The binder covers a surface of the target, a thiamine-binding protein domain-containing protein from Hyphomicrobiales, formed by an exposed strand edge and the helix beside it. All structures here are modelled, and every verdict on binding comes from calculation rather than experiment.

Target sequence: MRVSADLCIVPMGVGPSVSPYVREIKGIIESSGLTATMHPNGTNIEGELSEICALAERCEARLAELGVQRTFFTLIFSTRRDKDQSMADKLAAVS

Starting minibinder, 87 residues: GPTYYPKEEQKEKLEEIIEFLKENGLGDPELLSLFRSLVETKAEFGLVSPSVSKDEPPTVRLEVALRNDDDDDEPSSIFIIEMKFNN

Modelled complex:
């Protein structure tokens, strides 16, 4: 499923500077091959939902390796659905 | 504040939330794997606000608070998944 996503991972409780952690996340995202645009409040990523989720998991795992114990994590995404059927419509059709 | 599930109920509650995600169009295996990974690294979690909106666009939102055993008053992480079904 292709989506337009906004991924925000903010290290919490890491002292006076988050820059080293943000740099690590930036490197992971840039190496992913996904179409990504970083902005002050997160990163816009377009691609397959499964690939974006795997990327997010790698980012969280990397922060954990660096000793980050607290994060504020958001994943907000949207997709374009065919009008022919939704999951709710499919379930209603078989009931 | 969030109500954290008792320690002995955590696994059952995790599976209930996984089923909620599947039932609401959020059953992508990698999304579920991400969610399990985030929750299973913590000692306790609680559900803050699940919601399903039928408005335009239809929206499913899940907010989960996570904490370690040592941190009674502050969540260690807030995890938000939100999906909007655009036309």

Initially, the binder's fourth strand pairs with the target strand from Thr71 to Thr79, while its second helix lies against the target helix between Leu49 and Glu60. Each mutant is built from the running best and compared with it. Mutated residues always belong to the binder.

## Positions 26 and 31

Leu26 to Phe with Leu31 to Phe is predicted to be severely damaging. The leucines touch the target's Phe77 and Cys53 respectively, whereas the mutant cannot be placed reliably. The larger rings may crowd the interface, though their effects are not separated.

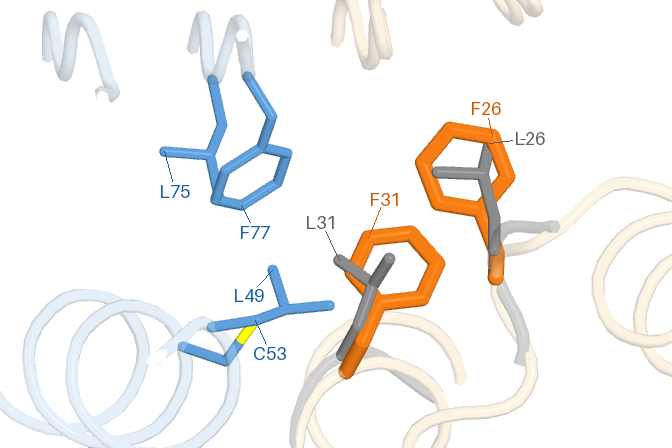
Leu26 to Phe and Leu31 to Phe near target Leu49, Cys53, Leu75 and Phe77, with old side chains gray, new ones orange and target residues blue. In every panel, a dashed line is a polar contact in that particular model; a bond that most other predictions lack is treated as absent in the text.

## Positions 34 and 82

With Leu34 to Arg and Glu82 to Phe, the design is predicted to bind far worse. Leu34 sits among the target's Cys53, Ala56, Glu57 and Phe73, and Glu82 pairs with the target strand beside Ile76. No dependable complex emerges. A charge in the largely nonpolar site around Leu34 is a plausible cause, but Phe82 could contribute.

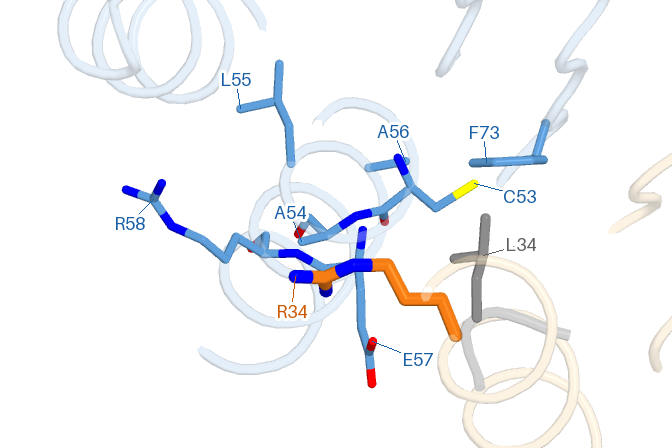
Leu34 to Arg, overlaid on the earlier pose, near target Cys53, Ala56, Glu57 and Phe73.

## Position 76

For Ser76 to Pro, the predicted effect is positive. This loop serine only grazes target residues Gln69 to Thr71, and the proline makes no lasting contact. However, the binder's Glu74 gains a salt bridge to the target's Arg70, and Pro75 a backbone hydrogen bond to it, while Leu34 and Ser37 lose some helix contact. Proline probably stiffens the loop in a useful shape. This mutant becomes the running best.

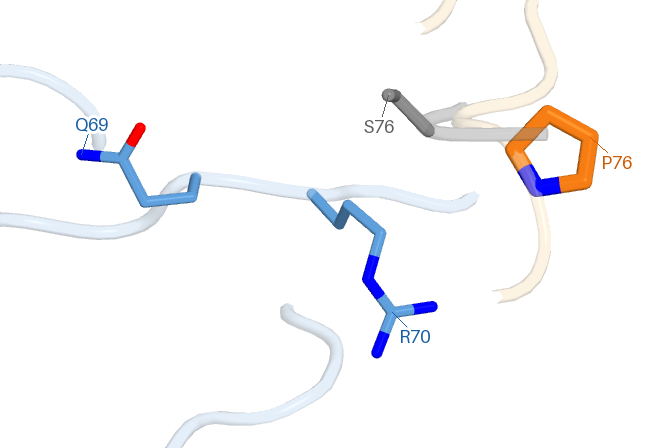
Ser76 to Pro beside target Gln69 and Arg70.

## Positions 36 and 86

Arg36 to Gln together with Asn86 to Phe is predicted to destabilize the complex greatly. Helix position 36 has no persistent target contact in either form. Near the binder's end, Asn86 hydrogen-bonds to the target's Thr79, whereas Phe86 rests against Ser78. Losing those bonds may matter, but an indirect effect of Gln36 is also possible.

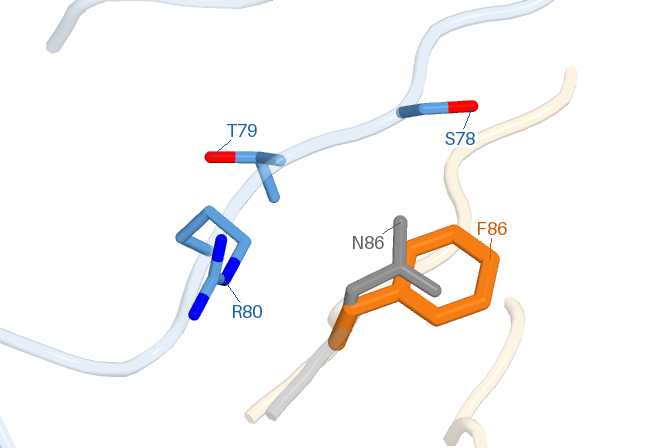
Asn86 to Phe near target Ser78, Thr79 and Arg80.

## Position 34

Leu34 to Lys makes the design much less likely to bind, by the model. The leucine contacts the target's Ala56, Glu57 and Phe73, and with lysine no trustworthy arrangement is found. Despite the nearby glutamate, this site appears to need a nonpolar side chain, consistent with the earlier arginine mutant.

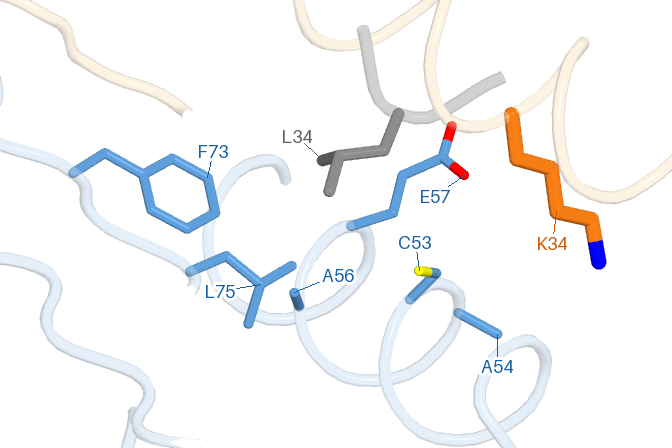
Leu34 to Lys, overlaid on the earlier pose, near target Ala56, Glu57 and Phe73.

## Positions 75 and 84

Pro75 to Phe with Lys84 to His is predicted to be tolerated. Phe75 keeps the loop's backbone bond to the target's Arg70 and leans against that residue, but the binder's Glu74 loses its salt bridge. His84 preserves strand pairing and adds contact with the target's Ser78 and Thr79. Gains and losses may cancel, and the running best stands.

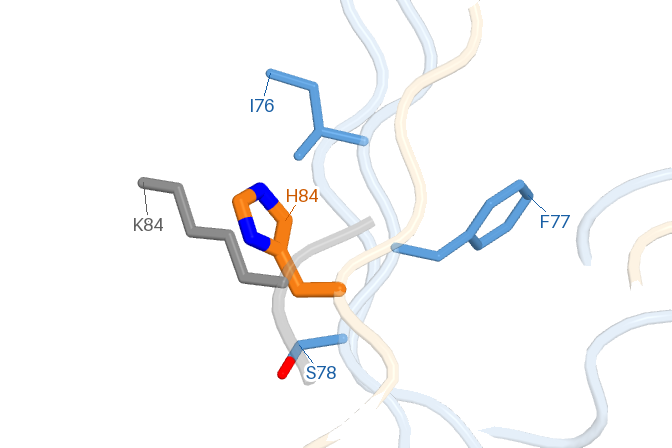
Lys84 to His beside target Ile76, Phe77 and Ser78.

## Position 84

Lys84 to His alone has a neutral predicted effect and is not retained. Both residues bond to the target's Phe77 and Thr79 through the backbone, which probably explains the tolerance. The histidine's added contact with Ser78 brings no evident benefit.

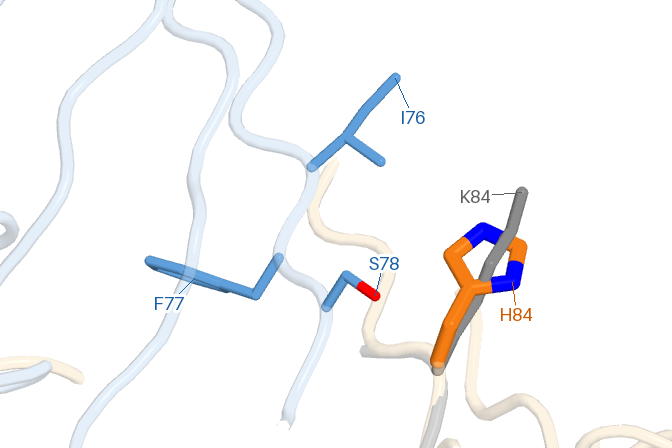
Lys84 to His as a single mutation, near target Ile76, Phe77 and Ser78.

## Positions 34 and 82

Combining Leu34 to Ile and Glu82 to Lys has a strongly negative predicted effect. Both positions keep their contacts, and Ile34 also reaches the target's Cys53. Elsewhere, binder residues Ser33, Met83 and Phe85 release the target's Glu57, Leu49 and Thr79 respectively, while Leu26 and Met83 find other partners. These shifts do not clearly explain so large a decline, or whether branching or charge reversal is responsible.

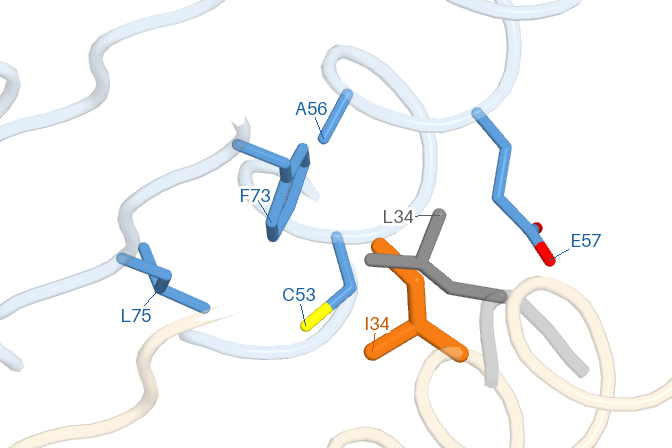
Leu34 to Ile among target Cys53, Ala56, Glu57 and Phe73.

## Position 83

Met83 to Trp is predicted to bind worse. From the binder's strand, methionine reaches the target's Val3, Leu49 and Phe77. Tryptophan keeps Phe77 and hydrogen-bonds to Thr79, but loses Val3 and Leu49, and the binder's Asn86 gives up a bond to Thr79. A flexible chain seems to fit this hydrophobic patch better than a broad, rigid ring.

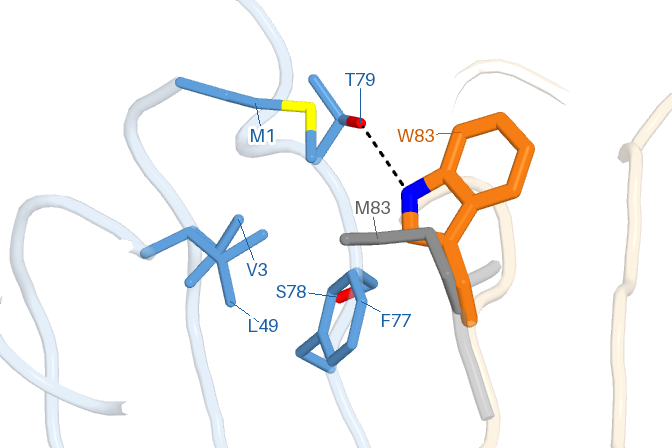
Met83 to Trp near target Val3, Leu49, Phe77 and Thr79.

## Positions 37 and 79

Ser37 to Ala with Phe79 to Gln is predicted to be highly damaging. Ser37 merely brushes the target's Glu57, while Phe79, in the strand, lies against the target's Phe73. The mutant has no convincing docked position. Replacing an aromatic contact with a polar amide is the likelier cause, although it is not tested alone.

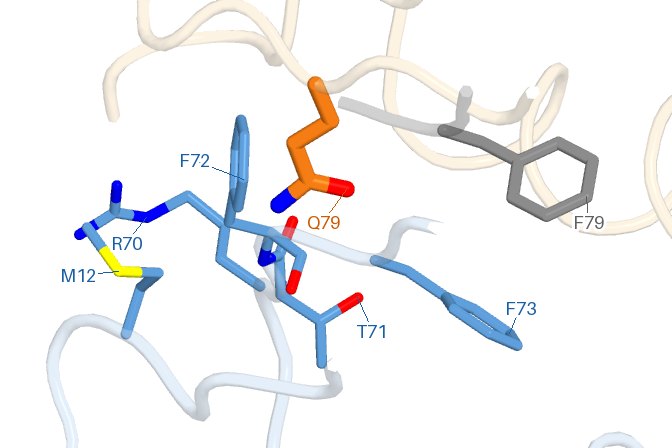
Phe79 to Gln, overlaid on the earlier pose, near target Thr71, Phe72 and Phe73.

## Positions 34 and 78

Pairing Leu34 to Lys with Ile78 to Tyr is predicted to destabilize the complex severely. Ile78 ordinarily bonds to the backbone of the target's Thr71 and Phe73 and touches Phe72, but the mutant's placement is unresolved. Lys34 has this effect by itself, so little can be learned about tyrosine.

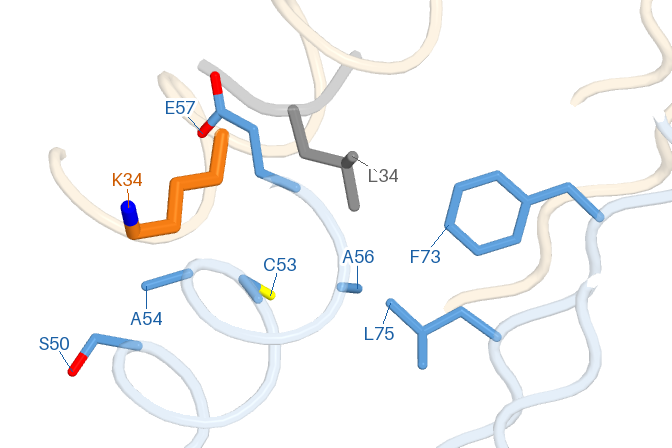
Leu34 to Lys, overlaid on the earlier pose, near target Cys53, Ala56, Glu57 and Phe73.

## Positions 79 and 87

After Phe79 to Pro and Asn87 to Gln, the design is far less likely to bind, by the model. Terminal position 87 hardly meets the target's Arg81 either way. Pro79 still touches the target's Phe73, but the binder's Ile78 loses its backbone pairing and Ile80 leaves the target's Thr74. Proline, with its constrained backbone and no amide hydrogen, probably distorts the strand.

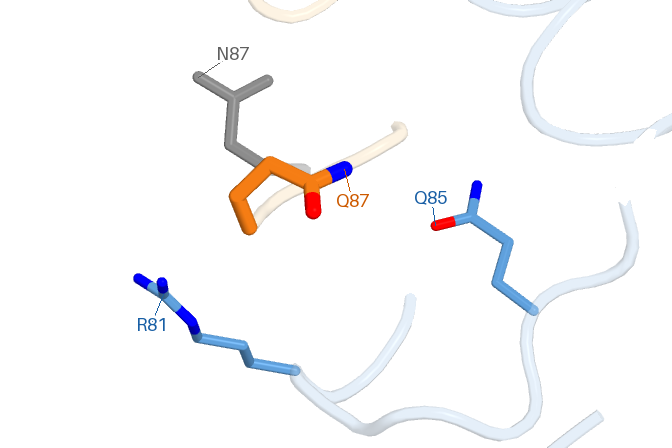
Asn87 to Gln near target Arg81 and Gln85.

## Position 31

The predicted effect of Leu31 to His is strongly negative. Leucine rests on the target's Cys53 where the helices meet, and histidine leaves the model unable to settle on a complex. Given the earlier mutant containing Phe31, this spot may suit an aliphatic side chain better than a ring.

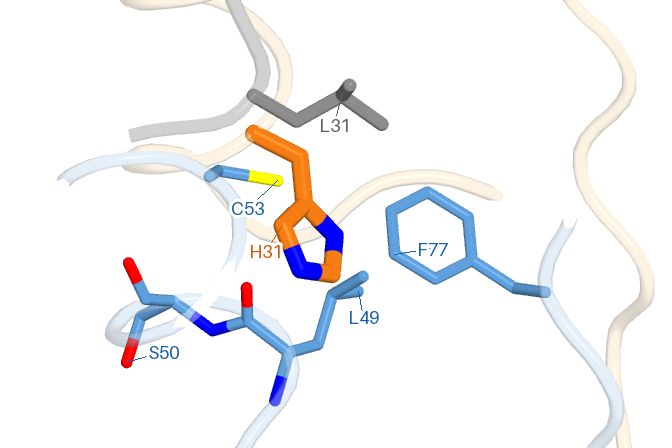
Leu31 to His, overlaid on the earlier pose, near target Leu49, Ser50, Cys53 and Phe77.

## Positions 37 and 86

Ser37 to Arg with Asn86 to Phe is predicted to be advantageous. Where serine scarcely reaches the target helix, arginine lies along Glu57 and Ala61 and forms a salt bridge with Glu60. Phe86 again trades bonds to the target's Thr79 for contact with Ser78, and the binder's Ser33 and Leu34 lose some helix contact. Since Phe86 also appears in an unfavorable mutant, charge complementarity from Arg37 is the likelier source of the gain, though unproven. Both mutations enter the running best.

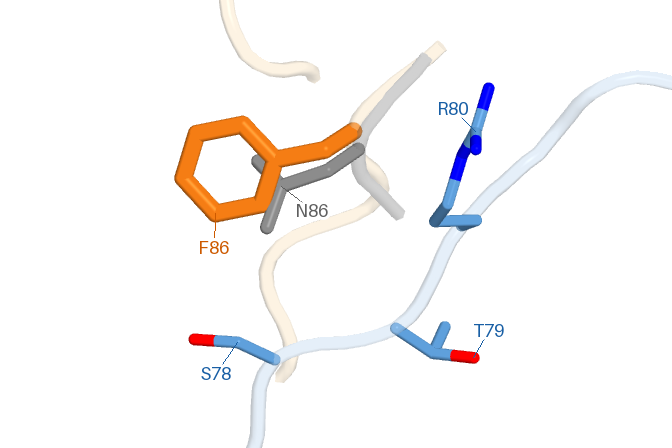
Asn86 to Phe beside target Ser78, Thr79 and Arg80.

## Position 38

Leu38 to Phe is predicted to bind about equally well. Either side chain meets the target's Glu60 and Phe73, and the binder's Leu34 regains the target's Ala56. This helix position apparently has room for a ring without profiting from it, so leucine stays.

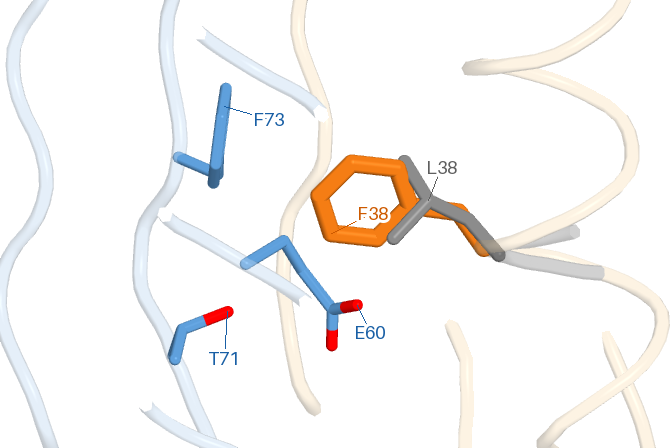
Leu38 to Phe near target Glu60, Thr71 and Phe73.

## Positions 77 and 82

Ser77 to Gln plus Glu82 to Phe is predicted to bind much worse. Ser77 hydrogen-bonds to the backbone of the target's Thr71, and Glu82 pairs with Leu75 and Phe77 while touching Ile76. The mutant yields no credible interface. Glutamine may be too long for serine's bond, or Glu82 may matter, but neither mutation is isolated.

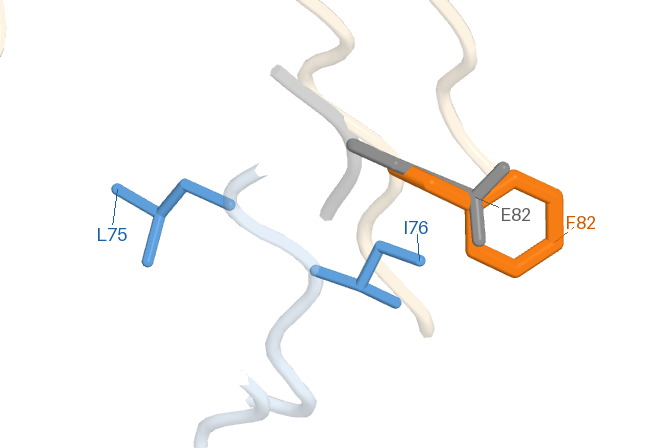
Glu82 to Phe beside target Leu75 and Ile76.

## Positions 78 and 81

Ile78 to Leu with Ile81 to Leu is predicted to stabilize the complex. Leu78 preserves the strand pairing and the contact with the target's Phe72. Ile81 only skims the target's Leu75 and Phe77, whereas Leu81 settles against Phe77. Moving the branch point outward may improve the fit, though the credit belongs to the pair. Both are carried forward.

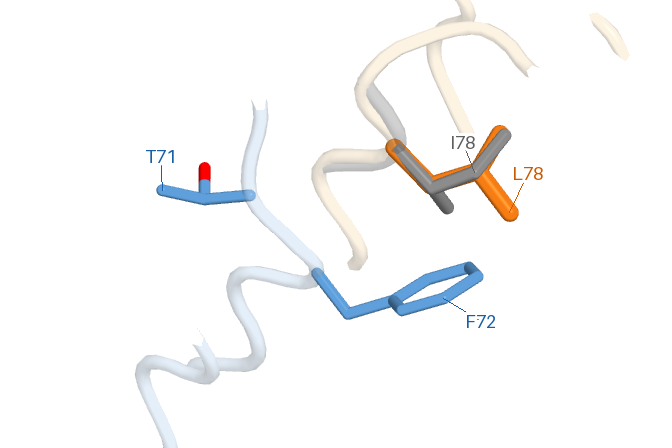
Ile78 to Leu beside target Thr71 and Phe72.

## Position 85

Phe85 to Gly is predicted to be damaging. Glycine almost abandons the ring's contact with the target's Thr79. The binder's Phe79, Leu81 and Met83 also lose the target's Leu75, Phe77 and Leu49 respectively, despite some new contacts elsewhere. A flexible glycine just beyond the strand may loosen the packing along it.

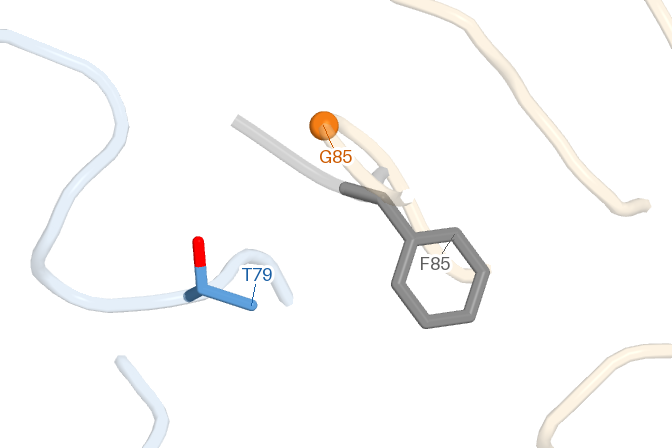
Phe85 to Gly beside target Thr79.

## The resulting design

The overall best carries Ser37 to Arg, Ser76 to Pro, Ile78 to Leu, Ile81 to Leu and Asn86 to Phe. It is predicted to bind far better than the starting design, with a confidently modelled interface.

Final sequence: GPTYYPKEEQKEKLEEIIEFLKENGLGDPELLSLFRRLVETKAEFGLVSPSVSKDEPPTVRLEVALRNDDDDDEPPSLFILEMKFFN

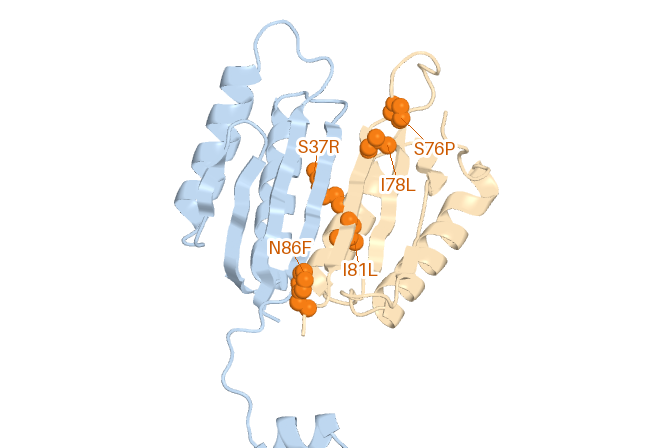
The whole final complex, with the target pale blue, the binder pale orange and side chains that differ from the start as orange spheres.

The predictions favor an unbroken binder strand, with positions 78, 80, 82 and 84 pairing along the target's edge. Between them, Phe79, Leu81 and the flexible Met83 cover the target's Phe73, Leu75, Phe77, Val3 and Leu49, with Phe85 against Thr79. On the binder helix, the model prefers leucines at 31 and 34, facing the target's Cys53 and Phe73, and accepts leucine or phenylalanine at 38. The favored design adds peripheral charge pairs, from binder Arg37 to target Glu60 and from binder Glu74 to target Arg70, the latter apparently helped by Pro76.

The predictions argue against positive charge at 34, histidine at 31, tryptophan at 83 and glycine at 85. Evidence from paired mutations also cautions, less firmly, against proline or a polar residue at 79 and against replacing Ser77 or Glu82.